The target is a YbjN domain-containing protein from Coprothermobacter.

Target sequence: MVTPGIINEYLRILNLQFQFNGFQWDIPFHQDNVEINLVLTLSRDFLRFEVPLMAEEKVSSELLNQLFEMNYRIAMAKFAMADDGMVRLVCDFPTVNMSFEEFQVSMQIVVSAAFDFIPQIRAIKAKPIGFEIPKNPKNQIM

Starting nanobody, numbered sequentially along the chain: DVQLVESGGGLVQPGGSLRLSCAASESIRSVLFLAWYRQGPGEQRELVAVININGGTTYADSVKGRFTISRDNAKNMVYLLMSNLRPEDTAVYYCNRLDGGPWGQGTQVTVSS

The predicted pose of the binder on its target:
């Protein structure tokens, strides 16, 4: 049902730049000072949308608890520790019924969640030394 | 959850120009895709133009070279600049996030002598 050709056509409609290696797409997004890479992986049953965020060894117990709590709040997507030692934001969508609208909504959910949580991750890592307050310039110590 | 309100439609002669505006109720900075659709009398709503968060654009074949979509994230605005208008461009124009709804009231564009 869903083929690489169909996915390429969807990406062309959205005018997204990408690199495709035969089974994965790499799609860069930019917002403010943040760059992320969306990776699409097509299998028989699922299209996987994922954004690599950070190496596992940089994740404190406090950050793990925060990511776990955020998983309850995010529709269709989750933070996960991948086998390669990376924390990723992941959404799997079934290929059997995937429309263009569902494709772009799934993409929007994962990419927006990644952009929303990167500043929160920075704030958590800075928290032992201080935090940003609207009227206070302090935002890091280590 | 972002509300989008269209404006700027009107009556224009063939060959004329018009700029449509779409005001968002909240920040569009993180919205990946914004689009204009149109619906002519007795017709289905059709996609006219898309702009993505990186600034890339795509147009329906019927409007390529005549219409320009743009976004101003600082002002929370999406625009459609329409040039060399034709009677076939007569429609209600809607802006949308490519999610199939909800739809605003739209703005009527009428191209007539």
């Amino acid at each position: 049902m869903v083929t690489p050709g169909i996915i390429n056509e969807y990406l062309r409609i959205l005018n997204l730049q990408f690199q495709f290696n035969g089974f994965q797409w790499d799609i860069p997004f930019h917002q403010d000072n943040v760059e992320i890479n969306l990776v699409l992986t097509l299998s028989r049953d699922f299209l996987r949308f994922e954004v690599p965020l950070m190496a596992e060894e940089k994740v404190s117990s406090e950050l793990l608890n925060q990511l776990f709590e955020m998983n309850y709040r995010i529709a269709m997507a989750k933070f996960a520790m991948a086998d390669d030692g990376m924390v990723r934001l992941v959404c799997d969508f079934p290929t059997v019924n995937m429309s263009f609208e569902e494709f772009q909504v799934s993409m929007q959910i994962v990419v927006s969640a990644a952009f929303d949580f990167i500043p929160q991750i920075r704030a958590i890592k800075a928290k032992p030394i201080g935090f940003e307050i609207p009227k206070n310039p302090k935002n890091q110590i280590m | 959850d972002v509300q989008l309100v269209e404006s700027g439609g009107g009556l224009v002669q063939p060959g004329g120009s018009l700029r449509l505006s779409c005001a968002a109720s909240e920040s569009i900075r993180s919205v990946l895709f914004l689009a204009w659709y149109r619906q002519g009398p007795g017709e289905q709503r059709e996609l006219v133009a898309v702009i993505n968060i990186n600034g890339g654009t795509t147009y329906a074949d019927s409007v390529k070279g005549r219409f320009t979509i743009s976004r101003d994230n600082a002002k929370n605005m999406v625009y459609l600049l329409m040039s060399n208008l034709r009677p076939e461009d007569t429609a209600v124009y809607y802006c949308n996030r490519l999610d199939g709804g909800p739809w605003g009231q739209g703005t009527q564009v009428t191209v007539s002598s």

All structures and binding changes described here are computed predictions, not experimental observations.

The first mutant is L98N. In the starting design, our initial incumbent, the binder's Leu98 in CDR3 rests against target Phe100 and Gln104, and its backbone hydrogen-bonds to Gln104. The change yields a binder predicted to be looser, and is dropped. Asn98 hydrogen-bonds to Gln104 but leaves Phe100, and the lost hydrophobic contact may be the cost here.

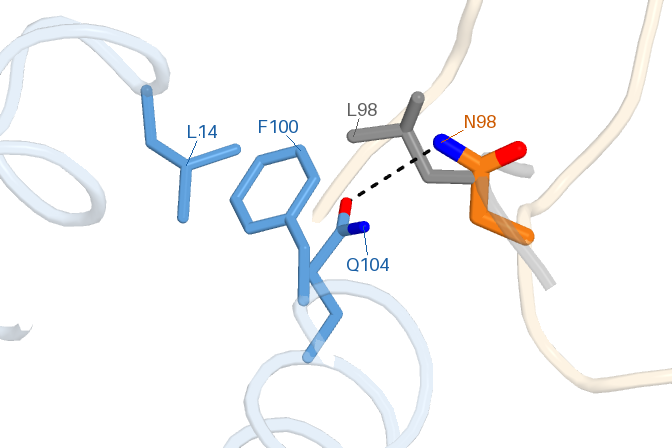
L98N beside target Leu14, Phe100 and Gln104, with the old side chain gray, the new one orange and target residues blue. Only one of the repeated predictions is pictured each time, with dashes for its possible hydrogen bonds; some don't hold up in repeat predictions, and the text doesn't count them.

L32M alters CDR1, where Leu32 sits among target Phe29, Met107, Gln108 and Val111 and makes a backbone hydrogen bond to Gln108. The modelled hold on the target becomes far looser. Methionine loses Met107 and the hydrogen bond, and the binder's Ser30 loses its backbone bonds to target Gln108 and Ser112. Leucine's branched shape probably seats the loop in a way that a flexible, unbranched chain cannot.

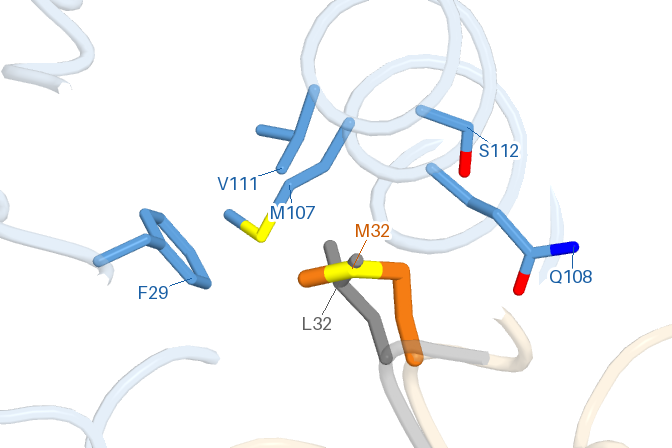
L32M with target Phe29, Met107, Gln108, Val111 and Ser112.

G56Q adds a side chain to a CDR2 glycine that only grazes target Asn15. It is expected to lower affinity sharply. The mutant has no reliable bound placement, so contacts offer no explanation, though the loop may need glycine's backbone freedom.

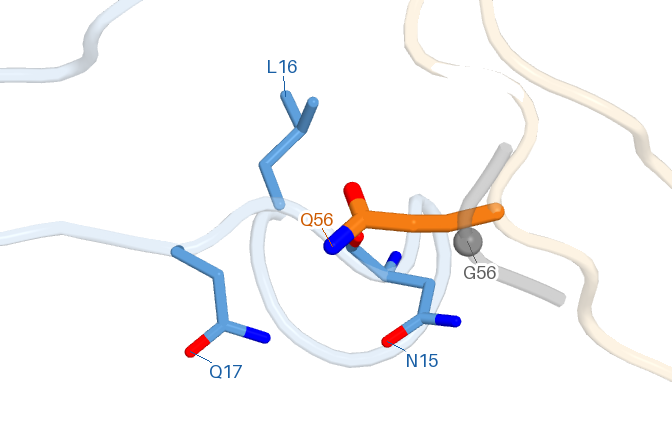
G56Q near target Asn15, Leu16 and Gln17.

N52F replaces a CDR2 asparagine that hydrogen-bonds to the backbone of target Leu14 and Asn15 and leans on Leu16. It greatly weakens predicted binding. The complex is again uncertain, but a bulky ring plausibly cannot stand in for a small amide that bonds to the backbone.

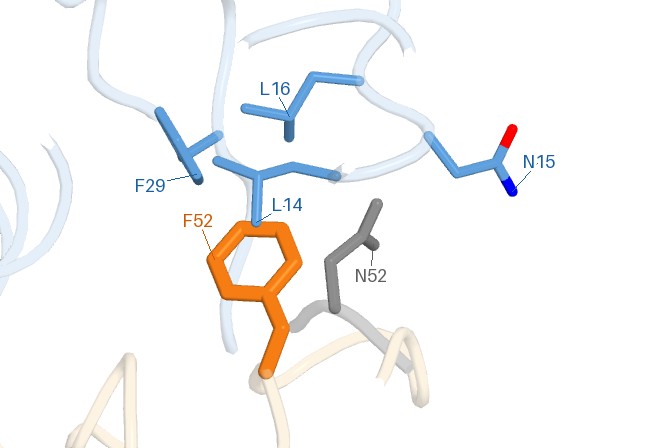
N52F with target Leu14, Asn15, Leu16 and Phe29.

L32H returns to the leucine lodged among target Phe29, Met107, Gln108 and Val111. The computed effect on affinity is strongly detrimental. No trustworthy binding mode emerges. Taken with L32M, the result suggests that this largely nonpolar site is selective for shape and ill suited to a polar ring.

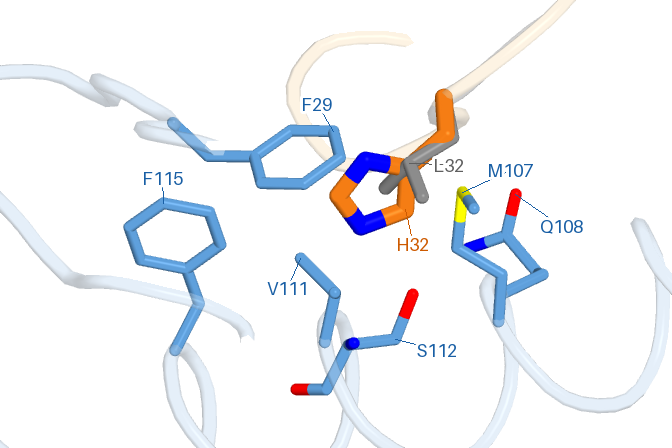
L32H, overlaid on the earlier design's pose, with target Phe29, Met107, Gln108, Val111, Ser112 and Phe115.

R29K changes the CDR1 arginine that forms a salt bridge with target Asp32. The mutant likely binds on par with the incumbent, which stays. Lysine preserves the charge pair and adds a backbone hydrogen bond to target Gln31, so the two basic residues appear interchangeable.

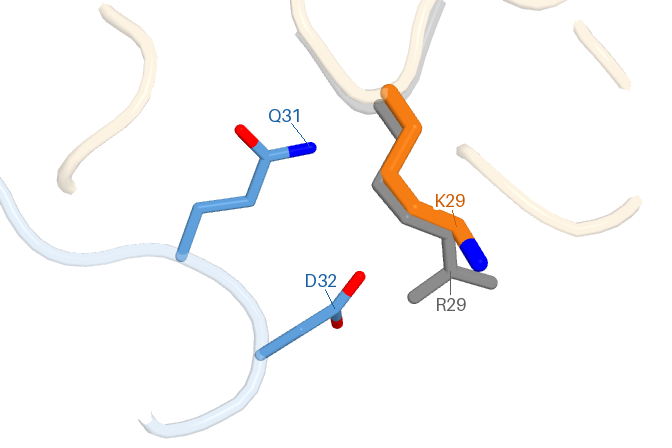
R29K beside target Gln31 and Asp32.

The next mutant combines T57I and G100S. Thr57 in CDR2 hydrogen-bonds through its backbone to target Asn15, while Gly100 in CDR3 has no consistent contact. Together they yield a tighter predicted binder, which becomes the incumbent. Ile57 keeps the backbone bond, and Ser100 makes no lasting contact. Elsewhere, the binder's Ile53 reaches target Phe115, and Ser30 trades its backbone bond to Gln108 for a hydrogen bond to Asp116. A small shift in seating may be responsible, but neither change can be credited alone.

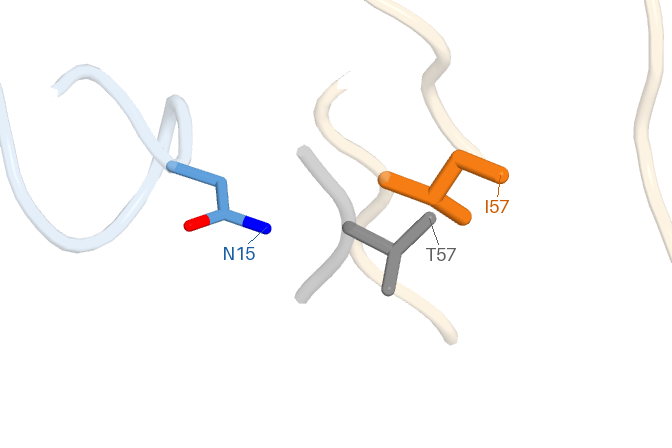
T57I beside target Asn15.

R29N removes the binder's positive charge opposite target Asp32. The modelled hold is neither tighter nor looser, and Arg29 is retained. Asparagine gives up the salt bridge and lies against target Gln31, suggesting that this charge pair contributes little.

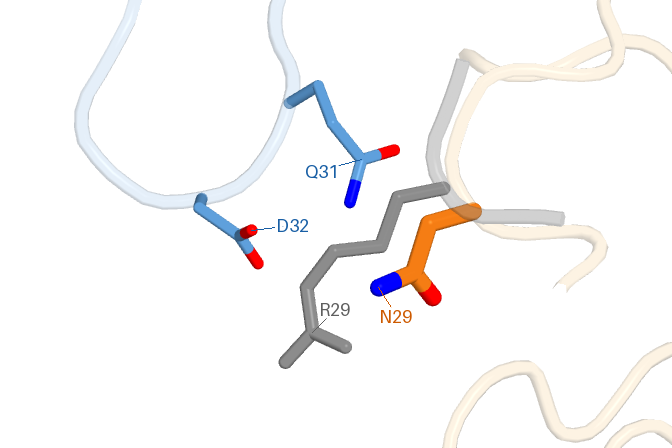
R29N with target Gln31 and Asp32.

S30R lengthens a CDR1 residue that now touches target Ser112, bonds to it through the backbone, and hydrogen-bonds to Asp116. It is expected to raise affinity and is carried forward. Arg30 forms salt bridges with target Asp32 and Asp116, and hydrogen-bonds to Gln31 and to the backbone of Phe115. It also lies along Phe115, which the binder's Ile53 leaves, and its own backbone bonds to Gln108. Arginine's reach and charge seem well matched to this acidic, partly aromatic patch.

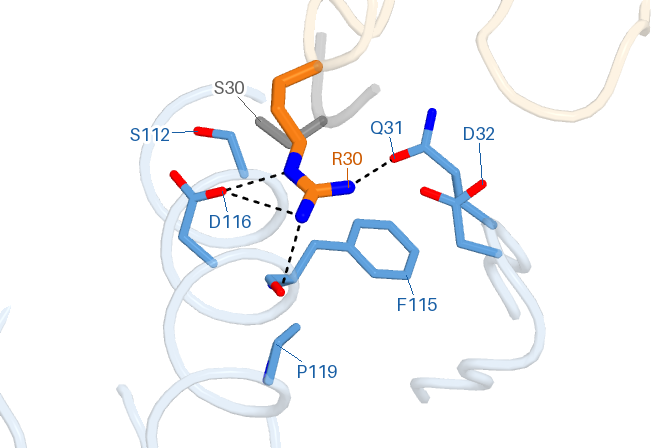
S30R with target Gln31, Asp32, Ser112, Phe115, Asp116 and Pro119.

T58F replaces a CDR2 threonine that touches target Ile13 and hydrogen-bonds to the backbone of Arg12 and Ile13. It weakens predicted binding and is discarded. Phenylalanine still touches Ile13 but makes neither bond, probably because it lacks threonine's hydroxyl.

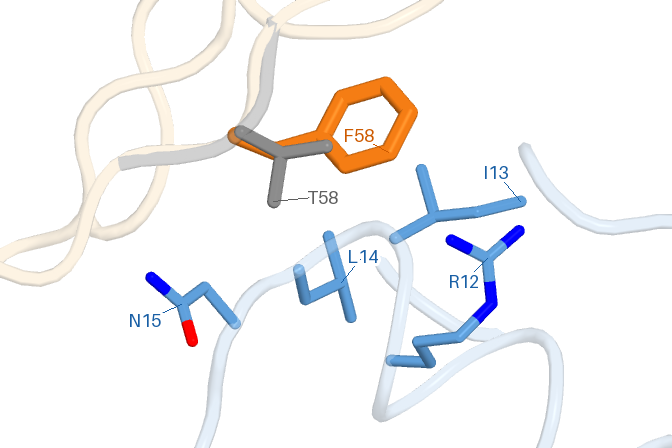
T58F beside target Arg12, Ile13, Leu14 and Asn15.

R29K is now tested next to Arg30, in an incumbent whose Arg29 pairs with target Asp32 and bonds through its backbone to Gln31. No appreciable effect on affinity is expected, so Arg29 stays. Lysine keeps both interactions and also rests against Gln31, again suggesting a tolerant position.

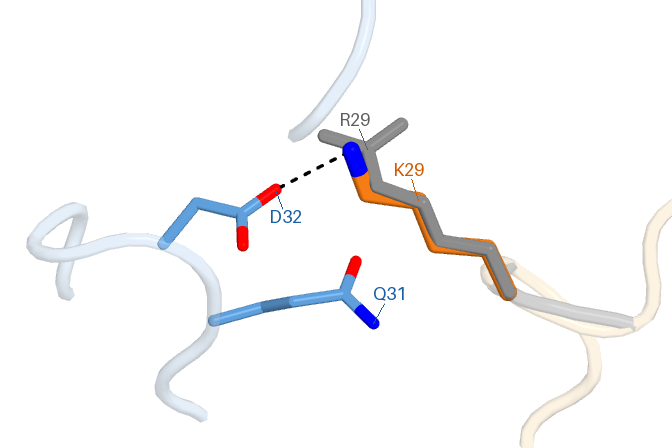
R29K with target Gln31 and Asp32.

G56Q and T58S are applied together, replacing the glycine that skims target Asn15 and the threonine bonded to the backbone of Arg12 and Ile13. The mutant is likely a far looser binder than the incumbent. Gln56 merely brushes target Asn15, Leu16 and Gln17, and Ser58 rests on Asn15 without the old bonds. Despite some new contacts elsewhere, the binder's Asn52 loses target Leu14 and Leu16, and Arg30 loses its bridge to Asp32. G56Q was damaging alone and may suffice to explain this; the effect of T58S is not isolated.

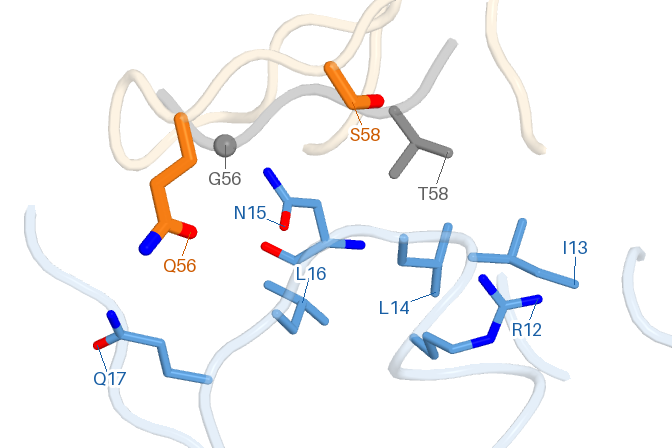
G56Q and T58S with target Arg12, Ile13, Leu14, Asn15, Leu16 and Gln17.

S100Y enlarges a CDR3 serine that by now lightly touches target Glu101. It yields a binder predicted to be equivalent to the incumbent, and is not adopted. The tyrosine finds no stable partner, so its extra surface apparently goes unused.

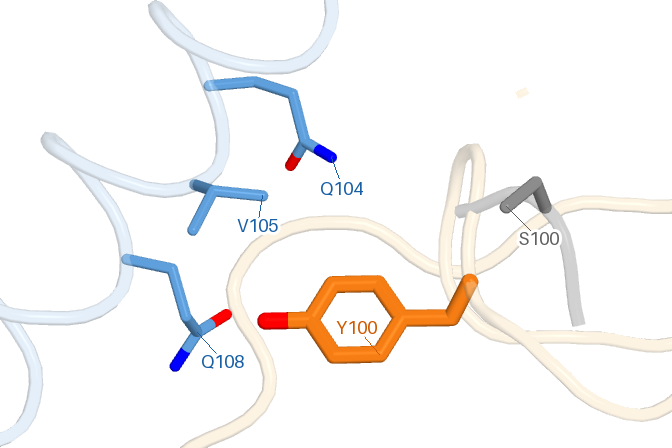
S100Y near target Gln104, Val105 and Gln108, with the old binder overlaid on the new pose.

L98N is applied to the present incumbent, where Leu98 still contacts target Phe100 and Gln104 and keeps its backbone bond to Gln104. This time the modelled hold is tighter, and the mutant becomes the incumbent. Asn98 simply rests against Gln104, so the contacts do not explain the gain. The same change was unfavorable before T57I, G100S and S30R, which implies that its value depends on the rest of the binder.

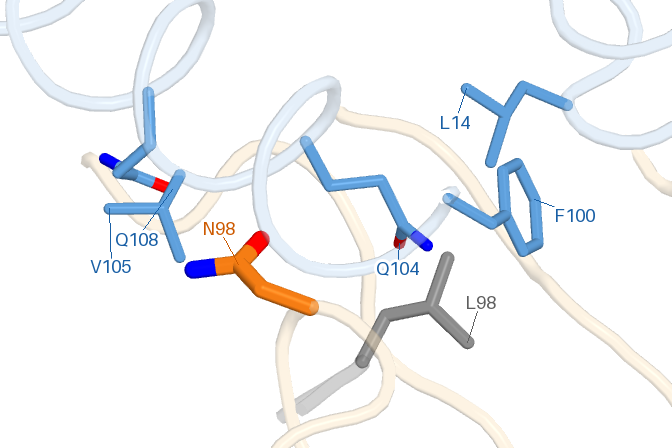
L98N with target Leu14, Phe100, Gln104, Val105 and Gln108.

N54R is paired with N98T. Asn54 in CDR2 hydrogen-bonds to the backbone of target Pro28 and His30, bonds to His30 itself, and lies against Phe29 and His30; Asn98 touches Gln104. The pair is expected to lower affinity sharply and is rejected. Arg54 keeps only the bond to Pro28, Thr98 makes faint contact with target Glu101 and Gln104, and the binder's Arg30 loses its bond to the Phe115 backbone. Disrupted bonding along the target strand is a plausible cause, though the two changes cannot be separated.

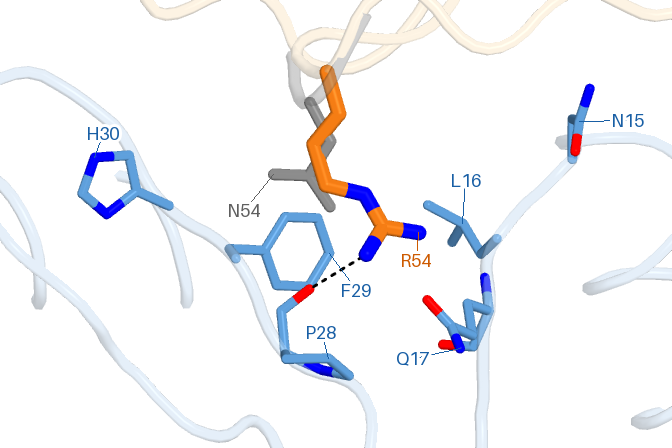
N54R beside target Asn15, Leu16, Gln17, Pro28, Phe29 and His30.

The best design carries S30R, T57I, L98N and G100S. It is predicted to bind far better than the starting nanobody, with a confidently modelled interface.

Final sequence: DVQLVESGGGLVQPGGSLRLSCAASESIRRVLFLAWYRQGPGEQRELVAVININGGITYADSVKGRFTISRDNAKNMVYLLMSNLRPEDTAVYYCNRNDSGPWGQGTQVTVSS

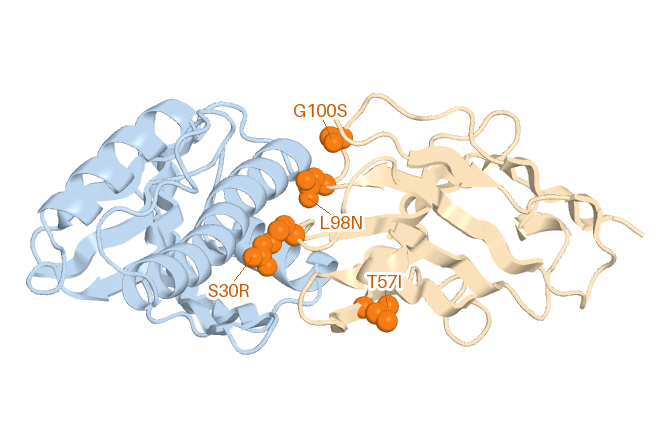
The final complex, with the target pale blue, the binder pale orange and the side chains that differ from the start as orange spheres.

Against this target, the predictions favor a hydrophobic center flanked by well-placed polar groups. Binder position 32 prefers leucine against target Phe29, Met107 and Val111. Beside it the binder's Phe33, never varied, covers Leu14, Leu16, Gln104 and Met107. Position 30 favors arginine, long enough to lie along target Phe115 and pair with Asp116. In CDR2, the predictions favor compact polar residues that bond to the target backbone: Asn52 at Leu14 and Asn15, Thr58 at Ile13, and probably Asn54 at Pro28 and His30.

Positions 29 and 100 appear tolerant. Ile57 and Ser100 are supported only as a pair, and Asn98 only alongside them and Arg30. The changes to avoid are methionine or histidine at 32, phenylalanine at 52 or 58, glutamine in place of Gly56, and Arg54 combined with Thr98.